# Mutating a minibinder against a cadherin-like beta sandwich domain

The target is a cadherin-like beta sandwich domain-containing protein.

Target sequence: MANLTGFRRDNDGLFATKDPSSNIQWGLDFTDYLASGDSISSASATISTVTGDSTPLDFPTNMATDVYITGGKLVSIRLEAGSVQNVYTIKVTIVTAQGDTDARSFRVIVQEKTL

Starting binder, the first template: SYNMAEMAEGMYDYLEEQPDDEEAEAMFDELMDLLTEYAPVAANDTRARQAIMDRMNRLYARFLAHRDERLQ

Here is the predicted structure of the unmutated complex.
Amino acid sequence: MANLTGFRRDNDGLFATKDPSSNIQWGLDFTDYLASGDSISSASATISTVTGDSTPLDFPTNMATDVYITGGKLVSIRLEAGSVQNVYTIKVTIVTAQGDTDARSFRVIVQEKTL
Amino acid sequence: SYNMAEMAEGMYDYLEEQPDDEEAEAMFDELMDLLTEYAPVAANDTRARQAIMDRMNRLYARFLAHRDERLQ
Repeated sequence: MANLTGFRRDNDGLFATKDPSSNIQWGLDFTDYLASGDSISSASATISTVTGDSTPLDFPTNMATDVYITGGKLVSIRLEAGSVQNVYTIKVTIVTAQGDTDARSFRVIVQEKTL
Repeated sequence: SYNMAEMAEGMYDYLEEQPDDEEAEAMFDELMDLLTEYAPVAANDTRARQAIMDRMNRLYARFLAHRDERLQ
């Protein structure tokens, strides 16, 4: 499992923190979820939206480009923006090679990360 | 007062070192629930947003008192 900026490997209440100006990649490791010999065949993600949010958390390019699978077990996600003091829910949905569909959600807390 | 990232990271960092602290884990779960309540109002309901933020600040103060007693 890769430990990316703002992401916690052993987090029981999965969350990440993000500076609004950062444009970085985060990883979700599905190794412990997957059955022996299984792998991720496809992955997608949604980002929660809230009325009135003028600078929402978003994919820098688009979901198909910014959400991808590495090594059959890691889903990488690139995110940009987000309004300061907002919280977003990211839902990552996978389909496995053996035909299972499942999802994981985590929260992104956007705050200026200074001094 | 504290920001939300500081609160979440502070509780998480403590629990990494004290994983058997059931009271702190309950406080962390409560913070995660409050973040869930906060998200839909963060951009559109100033009064609700502030009320939930106040609840998070009181929870974090309680957490810090608990942490300090346990570690000292």

All structures and outcomes here are computed predictions, not laboratory measurements.

Design 1. The change is Met4→Arg/Pro40→Thr, and it is predicted to be strongly destabilizing for binding. In the template, the binder's Met4 in helix 1 lies against target Gln85, Val87 and Ile109, while loop residue Pro40 only grazes target Val50. The variant has no reliable docked position. A charge beside valine and isoleucine is a plausible cause, though losing proline may also loosen the loop.

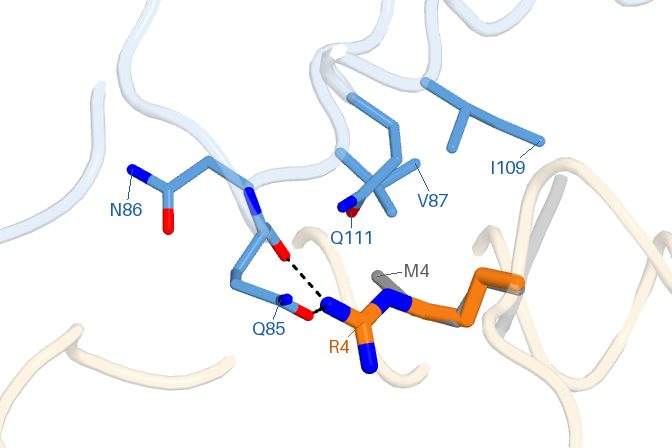
Met4→Arg near target Gln85, Val87 and Ile109, with the old side chain gray, the new one orange and target residues blue. Only one of the repeated predictions is pictured each time, with dashes for its possible hydrogen bonds; the description keeps to bonds found in a majority of the models.

Design 2. The binder is altered by Leu35→Val/Ala43→Leu, and its predicted grip stays about the same. The shorter Val35 in helix 2 still touches target Val87 and Ile109 but misses Arg107. Leu43 extends its loop's contact from target Asp53 to Val50 and Gly52, and forms a backbone hydrogen bond with Thr51. The binder shifts, and gains and losses appear to cancel. The template is unchanged.

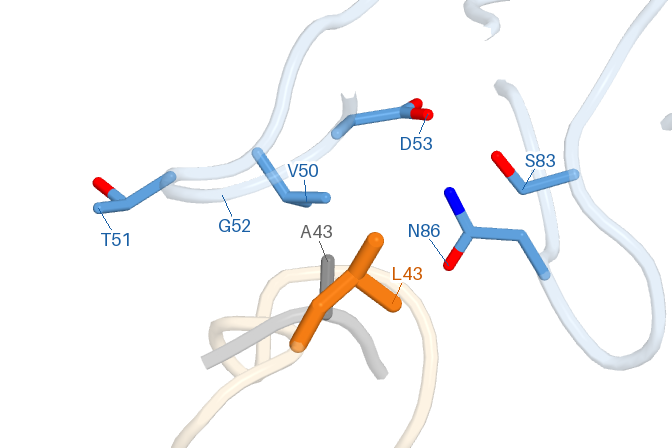
Ala43→Leu beside the target loop from Val50 to Asp53.

Design 3. Introducing Tyr12→Arg/Asn44→Thr lowers the predicted affinity. The binder's Tyr12, in helix 1, rests on target Arg8 and Phe15. Arg12 hydrogen-bonds to the Phe15 backbone but leaves Arg8, perhaps because like charges repel. In the binder's loop, Thr44 loses the hydrogen bond that Asn44 makes to the target's Thr51 backbone. Either loss could matter.

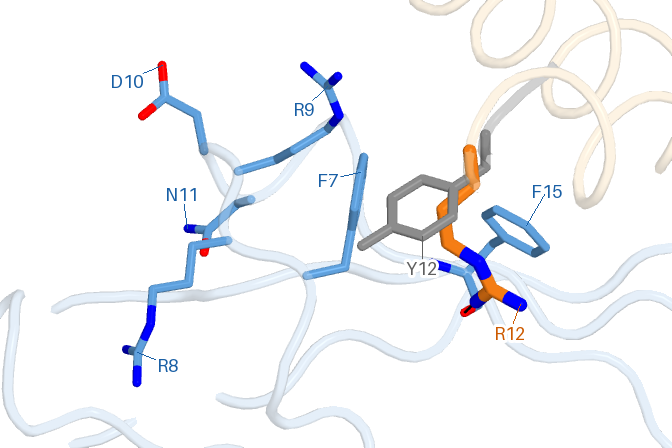
Tyr12→Arg near target Arg8 and Phe15.

Design 4. For the Ala8→Phe/Ala43→Tyr variant, predicted affinity falls far below the template's. The binder's Ala8, in helix 1, sits against target Phe15, and Ala43 against target Asp53. With aromatic rings at both sites, no dependable complex emerges. Alanine allows surfaces to approach closely, so crowding at either site could be responsible.

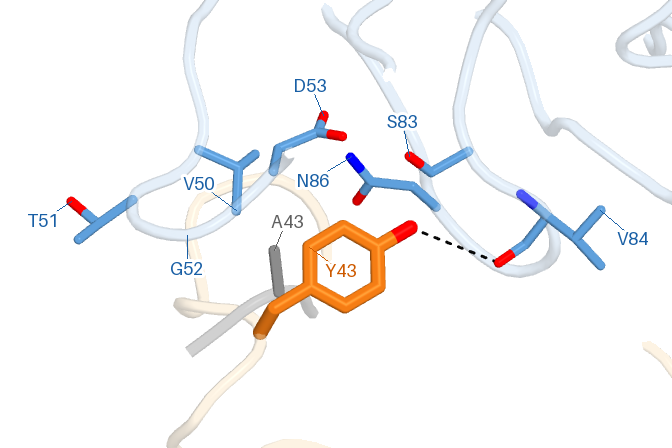
Ala43→Tyr beside target Val50, Thr51, Gly52 and Asp53.

Design 5. If the binder acquires Ala8→Asn/Phe28→Asp, the complex is expected to be less stable. Asn8 keeps target Phe15 and also reaches Ile109, but brings a polar amide to two hydrophobic side chains. In helix 2, Asp28 gives up Phe28's contacts with target Gly13 and Phe15. The pairing leaves open which mutation costs more.

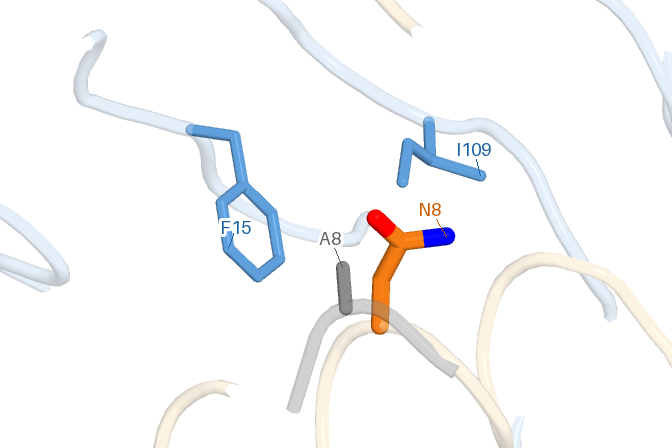
Ala8→Asn near target Phe15 and Ile109.

Design 6. With Ala8→Met/Leu35→Asp, binding is expected to decrease sharply, and the binder finds no convincing placement. Met8 adds bulk where alanine meets target Phe15. Asp35 replaces a leucine lying on target Val87, Ile109 and Arg107. Although aspartate can pair with arginine, shielding its charge from water beside the other two would probably be costly.

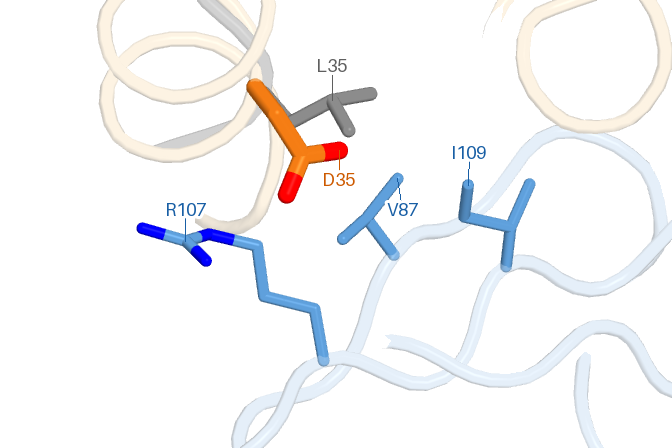
Leu35→Asp near target Val87, Arg107 and Ile109, with the variant laid onto the earlier design's pose.

Design 7. The change is Thr36→Pro/Ala43→Met, and the prediction is that it destabilizes binding. The binder's Thr36 hydrogen-bonds to target Arg107. Proline touches that residue without the bond and may also distort helix 2. Met43 spreads from target Asp53 onto Val50 and Gly52, much as leucine does in design 2, which makes the proline the likelier problem.

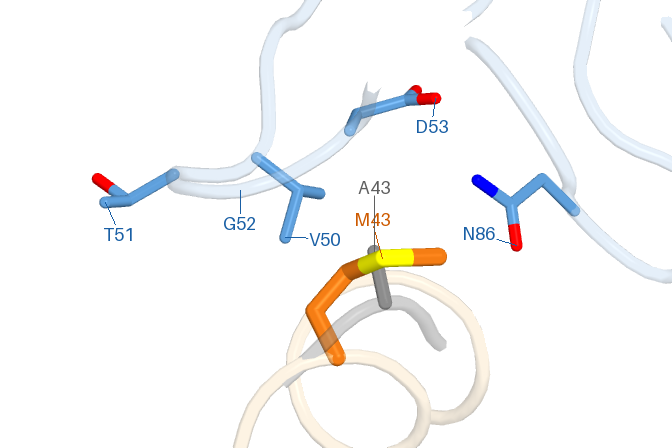
Ala43→Met beside target Val50, Gly52 and Asp53.

Design 8. The binder is altered by Gln18→Asn/Met32→Leu, and its predicted grip tightens. Neither residue at loop position 18 touches the target consistently. In helix 2, Leu32 only brushes target Phe15 and Arg107, where Met32 makes fuller contact. The benefit may arise elsewhere: the binder's Ala42 now meets target Thr51, Ala43 bonds to it backbone to backbone, and Arg49 in helix 3 hydrogen-bonds to the target's Gln85 backbone. Similar gains accompany design 5, however, so they are an incomplete explanation. This design becomes the template.

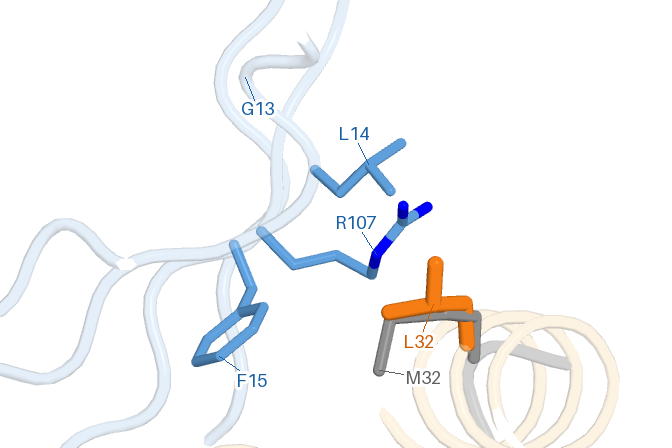
Met32→Leu near target Gly13, Phe15 and Arg107.

Design 9. Introducing Phe28→Tyr/Thr36→Lys greatly lowers the predicted affinity. Tyr28 touches target Phe15 just as phenylalanine does. Lys36 loses the hydrogen bond to target Arg107 and sets one positive charge beside another, which is probably unfavorable. The binder also loses its loop contacts with target Thr51 and the salt bridge from its Glu9 to target Lys113.

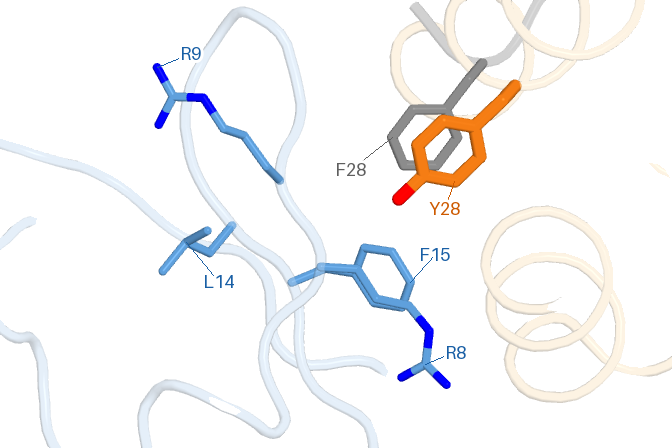
Phe28→Tyr near target Arg8, Leu14 and Phe15.

Design 10. For the Ala8→Arg/Ala43→Asn variant, predicted affinity drops steeply, with no trustworthy bound arrangement. Arg8 on the binder puts a long, charged side chain where alanine meets target Phe15. The template's Ala43 touches target Gly52 and bonds to Thr51 through its backbone, which asparagine could in principle also do. Suspicion therefore leans toward position 8.

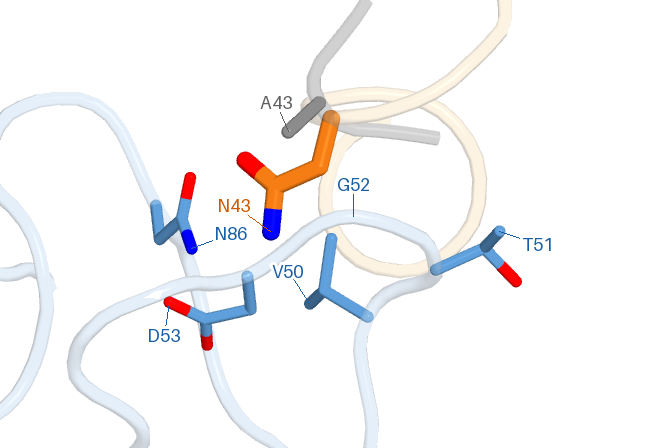
Ala43→Asn beside target Thr51 and Gly52, with the variant laid onto the earlier design's pose.

Design 11. If the binder acquires Ala5→Glu/Tyr38→Leu, the complex is expected to be far less stable, and its geometry becomes uncertain. Ala5, in helix 1, fits against target Thr17 and Gln111, where glutamate may lack room. Tyr38, in helix 2, lies on target Gln85 and Val87 and hydrogen-bonds to the Gln85 backbone. Leucine's side chain cannot supply that bond.

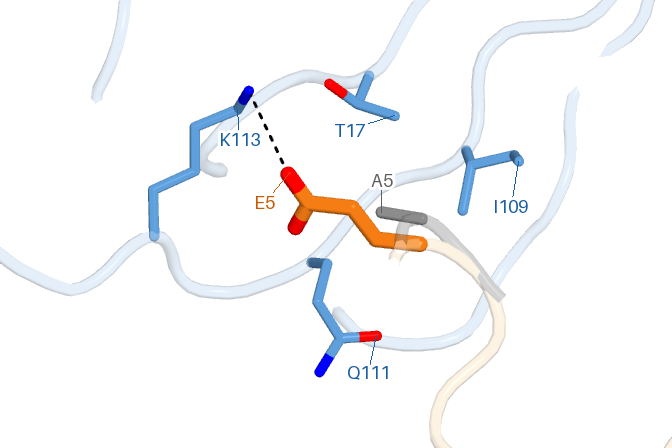
Ala5→Glu near target Thr17, Gln111 and Lys113.

Design 12. With Ala8→Tyr/Tyr38→His, binding is expected to decrease greatly, and again no credible complex forms. Histidine can donate a hydrogen bond but may be too short to reach the target's Gln85 backbone. Tyr8 is another large side chain facing target Phe15. Repeated trouble there suggests a tight space, although position 8 is never mutated alone.

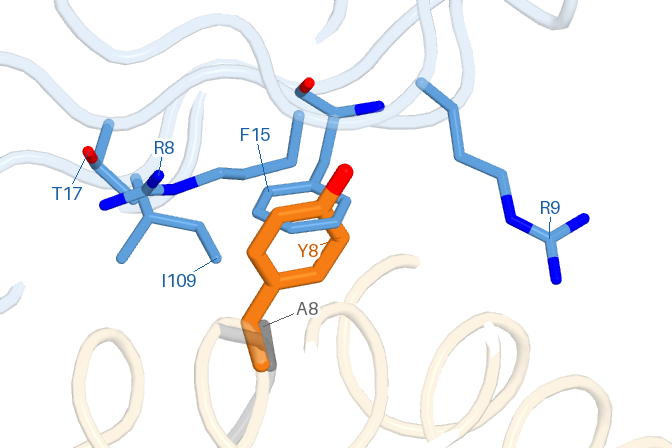
Ala8→Tyr near target Phe15, Thr17 and Ile109, with the variant laid onto the earlier design's pose.

Design 13. The change is Glu9→Ser/Ala42→Leu, and it is predicted to destabilize binding severely. From helix 1, Glu9 touches target Phe15, hydrogen-bonds to Thr17 and forms a salt bridge with Lys113. Short, uncharged serine makes neither polar link and hardly reaches the surface. Leu42 keeps alanine's contact with target Thr51, so the visible losses point to position 9.

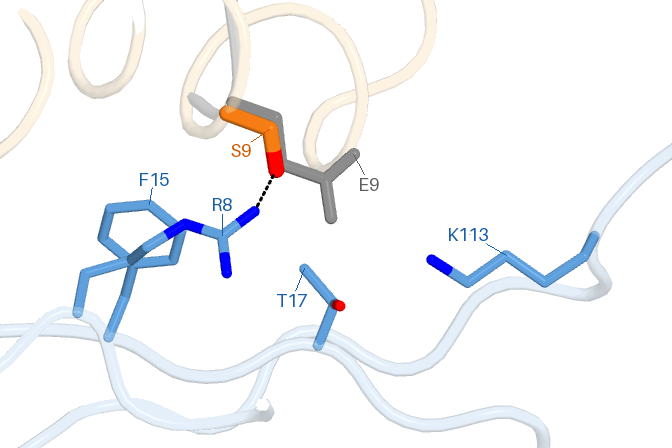
Glu9→Ser near target Phe15, Thr17 and Lys113.

Design 14. The binder is altered by Tyr12→Phe/Leu15→Tyr, and its predicted grip loosens greatly. Phe12 keeps target Phe15 but loses Arg8, suggesting that tyrosine's hydroxyl helps it sit there. The binder's position 15, also in helix 1, has no lasting target contact before or after, though a larger ring could disturb the helical bundle. The binder's loop also leaves target Thr51 and Gly52.

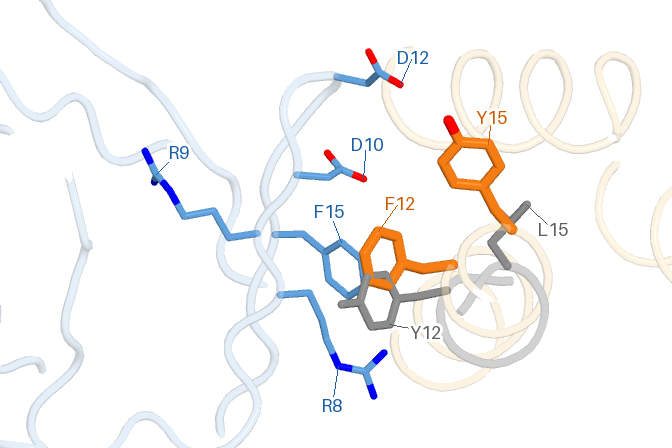
Tyr12→Phe/Leu15→Tyr near target Arg8, Asp10 and Phe15.

Design 15. Introducing Met4→Leu/Ala42→Pro raises the predicted affinity. Leu4 keeps target Gln85 and trades Val87 for Ile109, so its branched side chain may fit this largely hydrophobic patch better. Pro42 touches target Thr51 as alanine does, and its ring may hold the binder's loop in a useful shape. Neither effect is isolated, and both mutations enter the template.

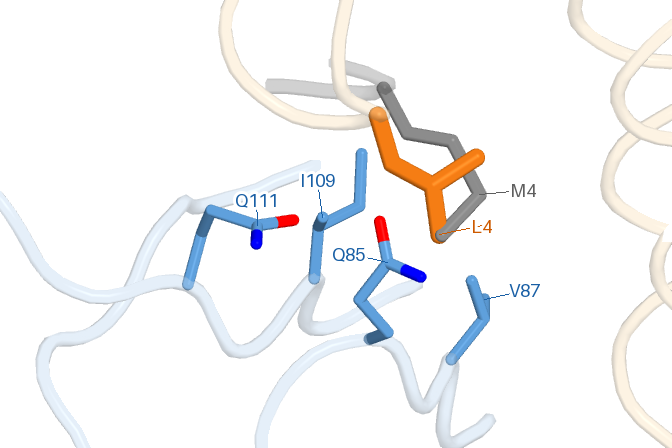
Met4→Leu near target Gln85, Val87 and Ile109.

Design 16. For the Phe28→Asn/Leu32→Met variant, predicted affinity rises. Asn28 gives up the contact with target Phe15. In the current template, Leu32 touches target Gly13 and hydrogen-bonds through its backbone to Arg107; the restored methionine keeps that bond and lies against Arg107 instead of Gly13. These contacts do not readily explain the gain, but the Phe28 ring appears dispensable here. This design becomes the template.

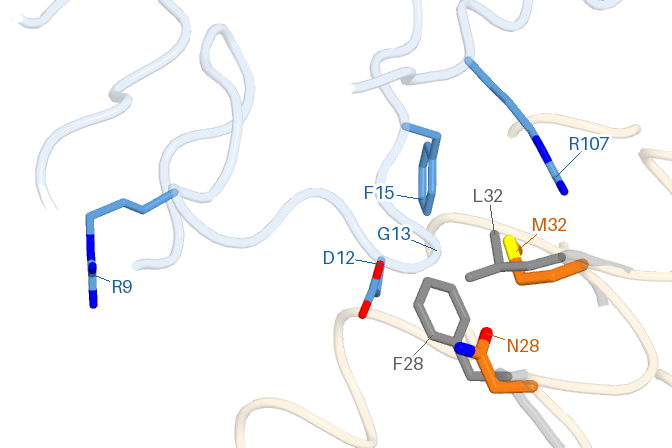
Phe28→Asn/Leu32→Met near target Gly13, Phe15 and Arg107.

Design 17. If the binder acquires Asn3→Leu/Leu4→Gln, the complex is expected to be much less stable. Leu3, just before helix 1, touches target Gln111 as asparagine does. Gln4 hydrogen-bonds to the target's Gln85 backbone but loses Ile109, and the binder's Arg49 loses its own bond to that backbone. The new polar link seems a poor exchange for hydrophobic packing, consistent with design 1.

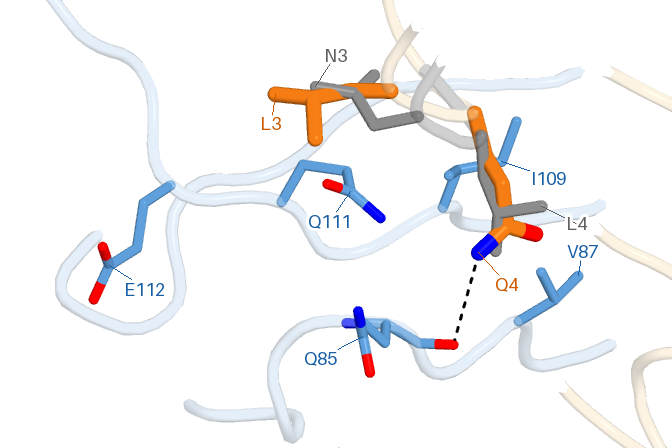
Asn3→Leu/Leu4→Gln near target Gln85, Ile109 and Gln111.

Design 18. With Glu9→Trp/Arg49→Lys, binding is expected to decrease sharply. Trp9 touches target Gly6 and Phe15 and still hydrogen-bonds to Thr17, but cannot form the salt bridge to Lys113. Lys49 keeps a hydrogen bond to target Asn86 but loses the one to Gln85, which arginine's broader guanidinium group can also reach. The added aromatic surface apparently cannot offset these losses.

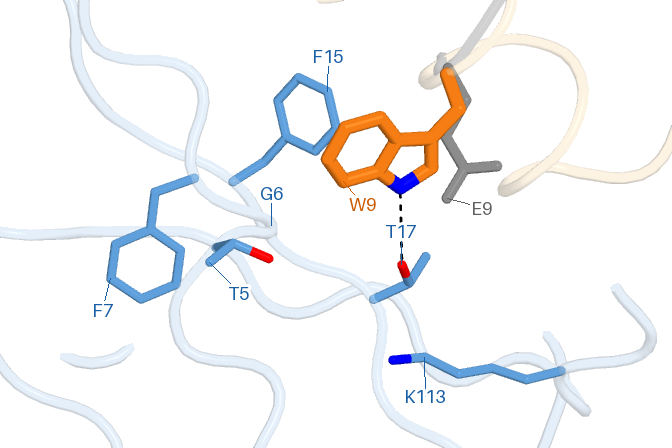
Glu9→Trp near target Gly6, Phe15, Thr17 and Lys113.

The best overall is design 16, which carries Met4→Leu/Gln18→Asn/Phe28→Asn/Ala42→Pro relative to the start. It is predicted to bind far better than the starting binder, with a confidently modelled interface.

Final sequence: SYNLAEMAEGMYDYLEENPDDEEAEAMNDELMDLLTEYAPVPANDTRARQAIMDRMNRLYARFLAHRDERLQ

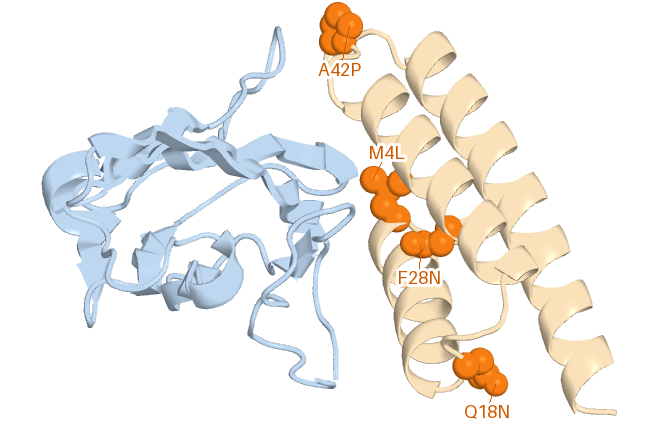
The whole final complex, with the target pale blue, the binder pale orange and side chains that differ from the start shown as orange spheres.

Because the mutations come in pairs, the preferences at single positions remain inferences. Along helix 1, the predictions favor hydrophobic leucine at position 4 against target Gln85 and Ile109, and small alanines at 5 and 8 against Thr17, Gln111 and Phe15. They also favor glutamate at 9 for target Thr17 and Lys113, and tyrosine at 12 for Arg8 and Phe15.

Further along the binder, they favor Met32 and the hydrogen-bonding Thr36 at target Arg107, with Tyr38 bonding to the Gln85 backbone and joining Ala39 on Val87. The binder's Pro42 and Ala43 meet the target loop at Thr51 and Gly52, while Arg49 links to target Gln85 and Asn86. Position 28 need not touch the target.

The predictions argue against bulk at binder position 8, polar or charged residues at 4, aspartate at 35, and proline or lysine at 36. They also discourage giving up the charge of Glu9 or either interface tyrosine, even for a similar ring or additional contact area.